Client: What is the target, and how does the starting design sit on it?

Consultant: The target is a bacterial PpiC domain-containing protein, possibly just one domain of it, and the binder is a nanobody. All structures and binding effects here are computed, not measured.

The target sequence: MLAGEMRARYILVETEASARKILEKMAQGADFSQLAQQLSIAPNAKQGGDLGFFGPGELMPEIEEVVVKLKVGELSPVVELPVGYIVVQRLN

The starting nanobody: QVQLVESGGGLVQPGGSLRLSCAASRSISNIWLVGWYRQAPGKERESVASHLSGRPPKYADSVKGRFTISRDNAKNTVYLQMNSLKPEDTAVYYCTTTDRTGARESWGQGTQVTVSS

Folding the sequences together gives this model.
Amino acid sequence: MLAGEMRARYILVETEASARKILEKMAQGADFSQLAQQLSIAPNAKQGGDLGFFGPGELMPEIEEVVVKLKVGELSPVVELPVGYIVVQRLN
Amino acid sequence: QVQLVESGGGLVQPGGSLRLSCAASRSISNIWLVGWYRQAPGKERESVASHLSGRPPKYADSVKGRFTISRDNAKNTVYLQMNSLKPEDTAVYYCTTTDRTGARESWGQGTQVTVSS
Repeated sequence: MLAGEMRARYILVETEASARKILEKMAQGADFSQLAQQLSIAPNAKQGGDLGFFGPGELMPEIEEVVVKLKVGELSPVVELPVGYIVVQRLN
Repeated sequence: QVQLVESGGGLVQPGGSLRLSCAASRSISNIWLVGWYRQAPGKERESVASHLSGRPPKYADSVKGRFTISRDNAKNTVYLQMNSLKPEDTAVYYCTTTDRTGARESWGQGTQVTVSS
């Protein structure tokens, strides 16, 4: 049993306003993967922001702390990082 | 997993300079983010400098104009040039890199910088 394995995806943008706009678009039914491909500045943008499966301690603490609090399918609020702002969605 | 080894720390007087080096076990030419963090005793770690590939470096306000991050891809090395050092710069300095998702960090063991008269 691989307890603790999770999956998530994220979108990184430069401003809080842009991150909040992503949350608004998601509330209106937009596709997260398409938004990531169009707007994310992260290196996994072309893969829809996908982080794959991960266990405890694999991700930056700032991201892991957010994912562990989310239910499957849930979006995070805007999270500030040193390099920008993210929205994270838990997938597993 | 990339291994990172910092060096170049030491004891220096206020106003002095040090250059920190961070040797990587793999090529850094395609690494999206490299950075330097520091942690003083009893304080949380803080970003000092970061460099996203293809964009200008970013610096903490407390070090702007005094510190410069750079990369030498041929030597697989990240540098932090620290000028006009102050006692407030005393900390363990860590270099970091990220994987191709941007969310998995590798850290070196750290190198101590002590600025004291």

Numbering runs sequentially along each chain, not by an antibody scheme. In CDR1, W32 rests against target L12, I41, A42 and P43, and L33 against V83. In CDR2, L52 also meets V83, while R55 forms a salt bridge with target E14. CDR3 hydrogen-bonds to target Y10, L51 and M60, with R104 pairing with E58 and E105 lying against M60. From the framework, R45 pairs with target E62 and S47 touches P82.

Client: This design is our incumbent, then. What does W32→F do in CDR1?

Consultant: The modelled interface is essentially unchanged, so the incumbent stays. Phenylalanine keeps the contacts with target L12, A42 and P43, losing only I41. A smaller aromatic ring seems sufficient for this nonpolar patch.

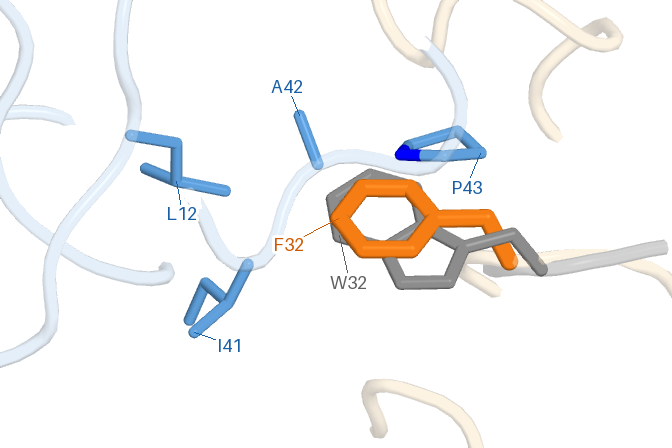
W32→F beside target L12, I41, A42 and P43, with the old side chain gray, the new one orange and target residues blue. Only one of the repeated predictions is pictured each time, with dashes for its possible hydrogen bonds; the discussion ignores those that don't recur across predictions.

Client: What about G102→F + R104→V + E105→R, all in CDR3?

Consultant: The modelled interface deteriorates sharply, and the nanobody has no reliable placement. In the incumbent, G102 just grazes target Y10, P43 and M60, while R104 bonds to the L51 backbone and pairs with E58. This trial adds bulk at 102, removes that polar side chain and reverses the charge beside M60. Any of these could be responsible.

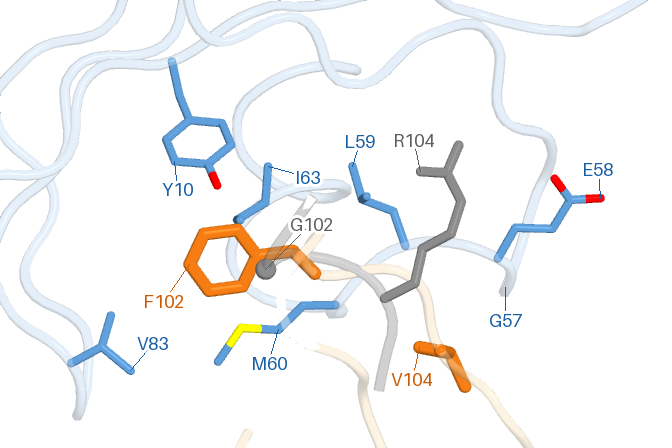
G102→F and R104→V, with target Y10, E58, L59, M60, I63 and V83.

Client: And G102→L alone?

Consultant: Again there is a large deterioration in the modelled interface, with no dependable pose. The light contact between glycine and target Y10, P43 and M60 apparently does not signal room for leucine. The space may be too tight, or the loop may need a backbone shape that glycine adopts most easily.

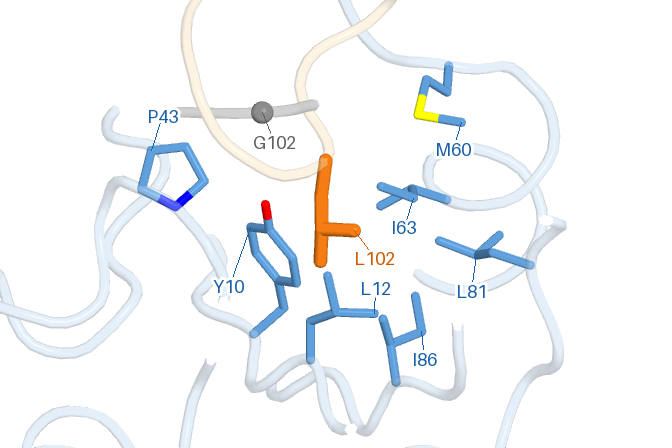
G102→L laid onto the earlier design's pose, among target Y10, L12, P43, M60 and I63.

Client: How does the neighboring A103→V fare?

Consultant: The modelled interface deteriorates severely, and the binding position becomes uncertain. A103 makes a backbone-to-backbone hydrogen bond with target M60. Valine has the same backbone groups, but its branched side chain plausibly keeps the chains from approaching closely enough.

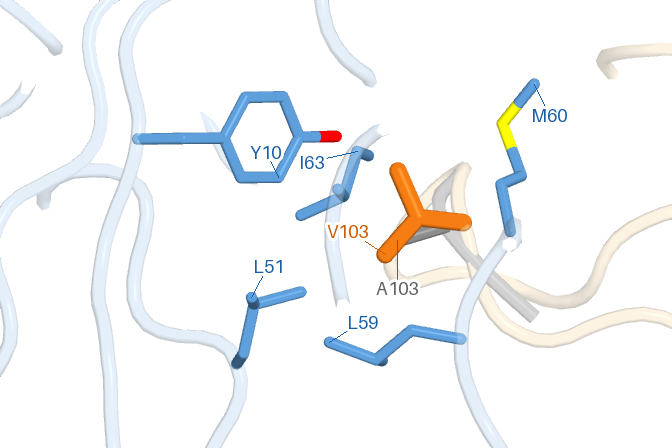
A103→V, with target Y10, L51, L59, M60 and I63.

Client: What happens with R100→L + A103→Y + R104→F?

Consultant: These make the modelled interface deteriorate greatly, leaving no trustworthy pose. R100 only brushes target P43 and N44, whereas the other two CDR3 residues supply hydrogen bonds to M60 and L51 and the salt bridge to E58. Crowding at 103 would fit the valine result, but this trial cannot separate the three.

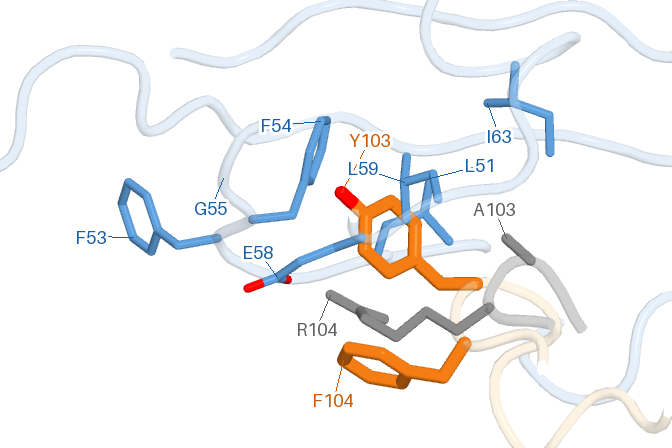
R104→F and A103→Y laid onto the earlier design's pose, near target L51, F53, F54, E58 and L59.

Client: What does E105→M do?

Consultant: The modelled interface improves greatly, and this becomes the incumbent. Glutamate simply lay against target M60. Methionine contacts both L59 and M60, and its backbone hydrogen-bonds to that of E58. Elsewhere, framework Y37 now meets target P61 and E62, hydrogen-bonding to the latter, although R104 loses touch with L59.

A flexible, nonpolar side chain probably suits this hydrophobic stretch better than a carboxylate, especially with the acidic E58 and E62 nearby.

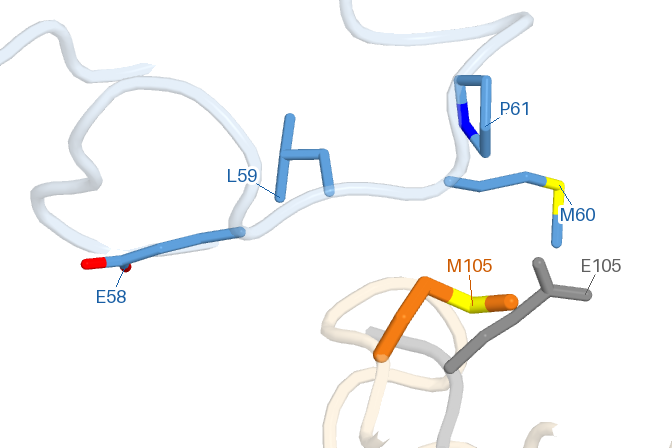
E105→M against target E58, L59, M60 and P61.

Client: With M105 in place, what about W32→V + T101→Y + G102→M?

Consultant: The modelled interface deteriorates steeply, and no convincing pose emerges. The trial shrinks the CDR1 residue covering target L12, A42 and P43, and enlarges T101, which fits against N44 and L51 while its backbone bonds to Y10. It also replaces G102. That alone might suffice, given the leucine result, so the other two cannot be judged.

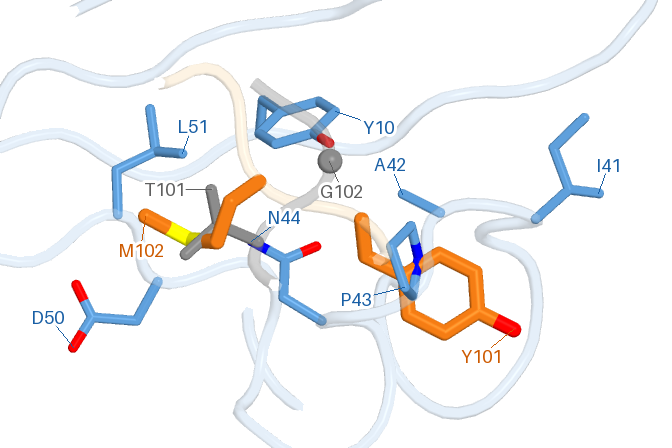
T101→Y and G102→M laid onto the earlier design's pose, near target Y10, P43, N44, D50 and L51.

Client: And M105→A?

Consultant: The modelled interface deteriorates, so methionine stays. Alanine retains the backbone bond to target E58 but does not reach L59 or M60. Binder T98 picks up a contact with M60, while R104 loses one it has with F54 in the incumbent. This suggests that methionine does more than remove a charge: its nonpolar length matters too.

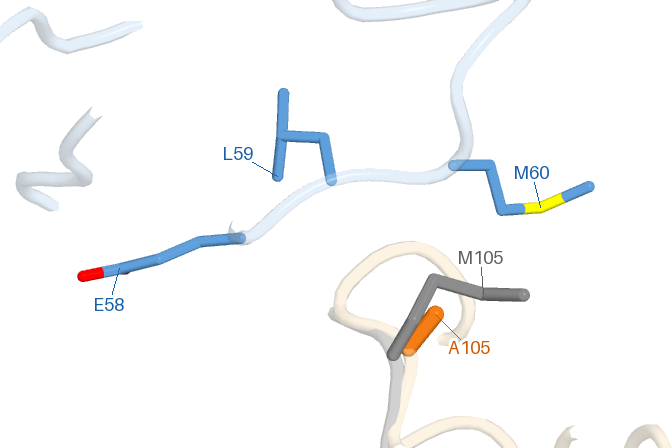
M105→A beside target E58, L59 and M60.

Client: How about L52→F + G102→F + R104→H?

Consultant: A large deterioration of the modelled interface follows, without a reliable placement. In the incumbent, CDR2's L52 touches target V83, and R104 bonds to the backbones of L51 and F53, lies against F54 and pairs with E58. Histidine is shorter and usually neutral, so may not reproduce this. Still, every variant replacing G102 so far has lost its pose, making that substitution a suspect too.

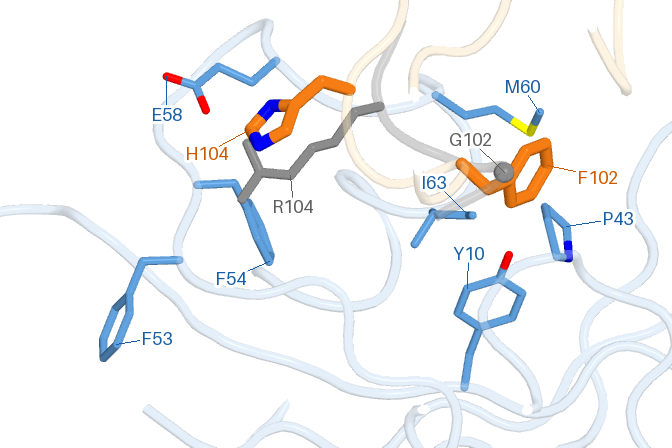
R104→H and G102→F, with target Y10, P43, F53, F54, E58 and M60.

Client: What comes of L52→W + R100→Q + R104→I?

Consultant: The modelled interface deteriorates, and the incumbent holds. W52 still touches target V83, and Q100 remains as peripheral to P43 and N44 as arginine was. I104 nestles against F54, E58 and L59 but gives up both backbone hydrogen bonds and the salt bridge. That polar loss is a plausible cause, though it is not isolated.

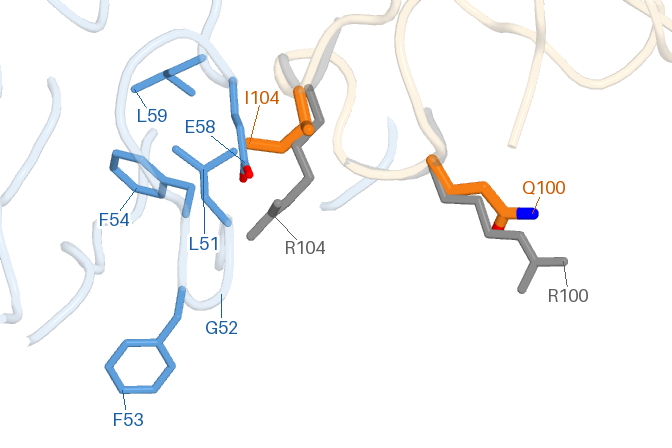
R104→I and R100→Q, with target L51, F53, F54, E58 and L59.

Client: What does R55→K do in CDR2?

Consultant: The modelled interface holds about level, and arginine stays. Lysine preserves the salt bridge to target E14, so either long, positive side chain appears to serve.

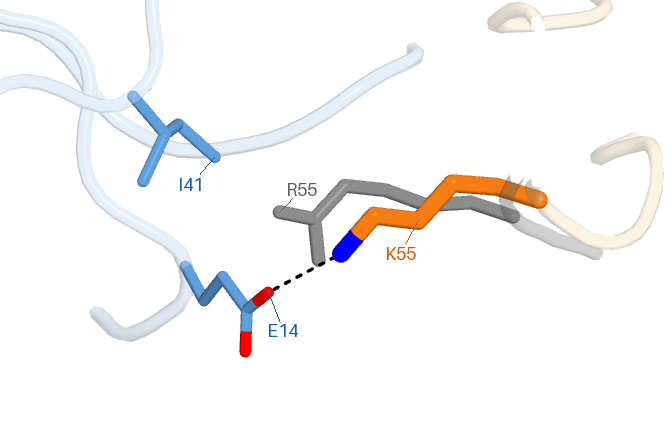
R55→K near target E14 and I41.

Client: And K58→W, also in CDR2?

Consultant: There is no appreciable change in the modelled interface, so it is not carried forward. Lysine scarcely reaches target P82, whereas tryptophan rests against it and hydrogen-bonds to its backbone. The added contacts bring no predicted gain, for reasons the contacts alone do not reveal.

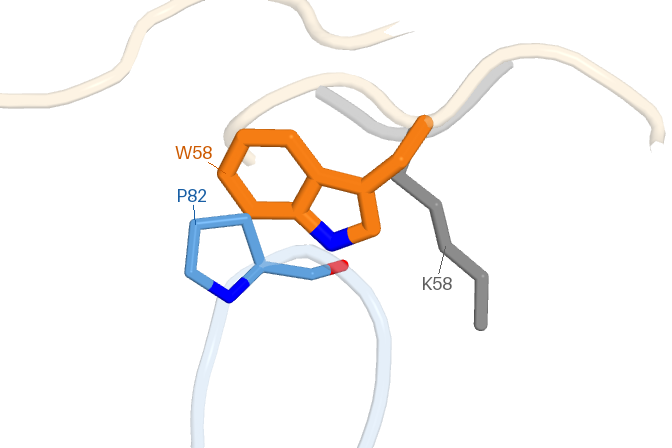
K58→W beside target P82.

Client: What about W32→F + L52→I + R100→S?

Consultant: The modelled interface improves, and all three enter the incumbent. Yet their contacts are much as before: F32 on target L12, A42 and P43, I52 on V83, and S100 skimming P43 and N44. They do not explain the gain. W32→F was neutral alone in the starting design, which hints at the other two or at a combined effect, but none can claim the credit.

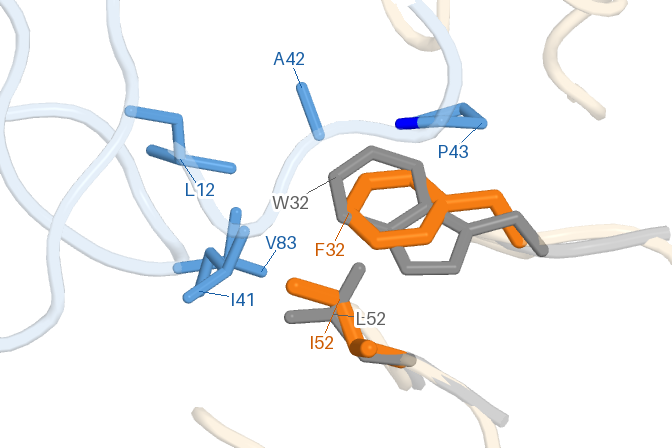
W32→F and L52→I, with target L12, I41, A42, P43 and V83.

Client: From there, how does S100→D + T101→G + R104→K fare?

Consultant: The modelled interface deteriorates sharply. D100 stays at the fringe of target P43 and N44, though it adds a negative charge. G101 keeps the backbone bond to Y10 but loses threonine's contacts with N44 and L51, and may loosen the loop. K104 keeps the bonds to L51 and F53 while dropping the F54 contact and E58 salt bridge. This trial alone cannot say which change matters.

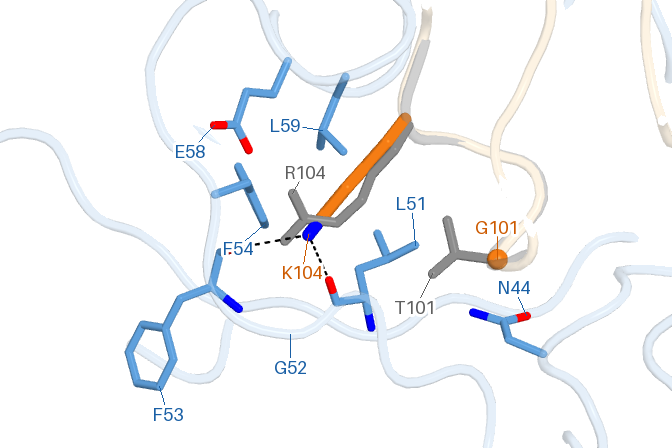
R104→K and T101→G, with target N44, L51, F53, F54 and E58.

Client: And R104→W by itself?

Consultant: Here the modelled interface deteriorates greatly. Tryptophan abandons arginine's partners, target L51, F53, F54 and E58, and settles among Y10, M60, I63, L81 and V83. Binder Y37 also loses its packing against E62, and T101 against L51. The new hydrophobic contacts apparently cannot make up for the lost polar bonds and disturbed fit.

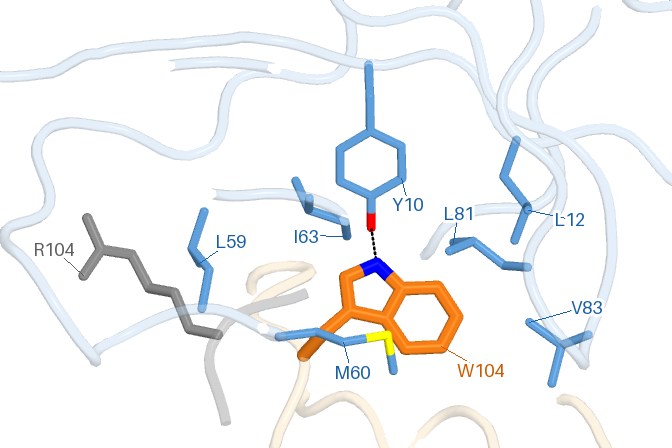
R104→W among target Y10, L59, M60, I63, L81 and V83.

Client: What does R104→K do alone?

Consultant: It improves the modelled interface and joins the incumbent. Lysine retains the hydrogen bonds to the target's L51 and F53 backbones, without the F54 contact or the E58 salt bridge. That salt bridge is therefore dispensable in the predictions. Perhaps the compact ammonium group suits the backbone carbonyls better, though the contacts do not show why lysine comes out ahead. The earlier three-substitution setback with lysine now points toward S100→D, T101→G or the combination.

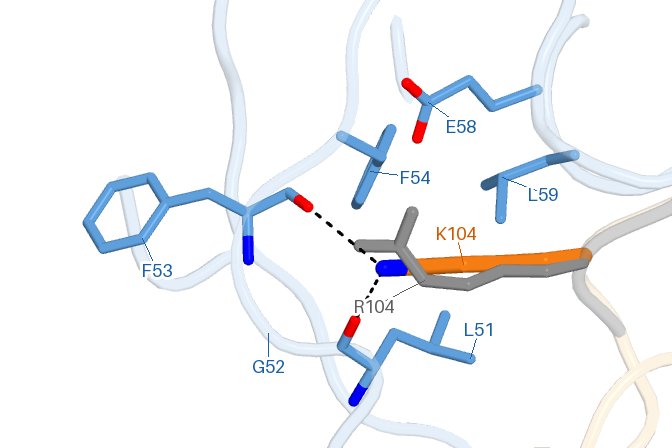
R104→K near target L51, G52, F53, F54, E58 and L59.

Client: How about P57→S + S100→D + M105→Y?

Consultant: The modelled interface suffers a large deterioration, and the incumbent stands. Position 57 in CDR2 has no persistent target contact either way, and D100 only grazes target P43 and N44. Y105 keeps the E58 backbone bond and M60 contact, adding P61. Nothing in these contacts accounts for the decline. Both trials containing S100→D fare poorly, but neither isolates it, and losing proline's rigidity or adding tyrosine's bulk could also matter.

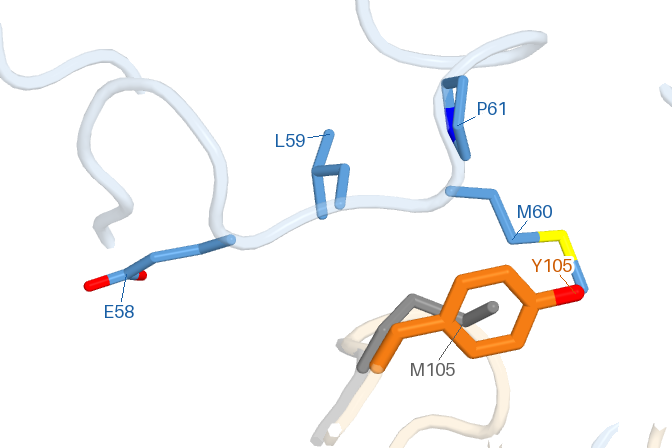
M105→Y against target E58, L59, M60 and P61.

Client: Which design is best overall?

Consultant: The one carrying W32→F + L52→I + R100→S + R104→K + E105→M. Its modelled interface improves greatly over the start and is predicted with confidence.

Its sequence: QVQLVESGGGLVQPGGSLRLSCAASRSISNIFLVGWYRQAPGKERESVASHISGRPPKYADSVKGRFTISRDNAKNTVYLQMNSLKPEDTAVYYCTTTDSTGAKMSWGQGTQVTVSS

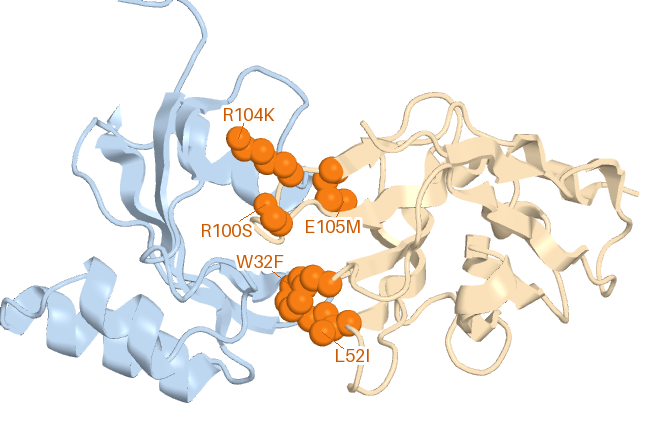
The whole final complex, with the target pale blue, the binder pale orange and side chains that differ from the start as orange spheres.

Client: So what does this target want from a binder?

Consultant: The predictions favor a closely fitted CDR3 that hydrogen-bonds to the target's backbone. That means methionine at binder 105 against target M60, and a long, positive side chain at 104, preferably lysine, reaching L51 and F53. They favor glycine at 102 and alanine at 103, whose backbone bonds to M60. T101, which meets target Y10, N44 and L51, is prudent to retain.

Around this core, the favored design has an aromatic residue at 32 over target L12 and I41 to P43, aliphatic residues at 33 and 52 against V83, and a positive charge at 55 for E14. Serine occupies the peripheral position 100. Framework Y37 and W107 meet the target helix at P61, with Y37 also bonding to E62. Binder E44 lies near the like-charged target E65, a possible weakness that remains untested.

The predictions disfavor extra bulk at 102 or 103, tryptophan at 104, and glutamate or alanine at 105. Aspartate at 100 and other hydrophobic residues at 104 deserve caution, although that evidence comes only from combined substitutions. Additional contacts alone do not ensure stronger predicted binding on this surface.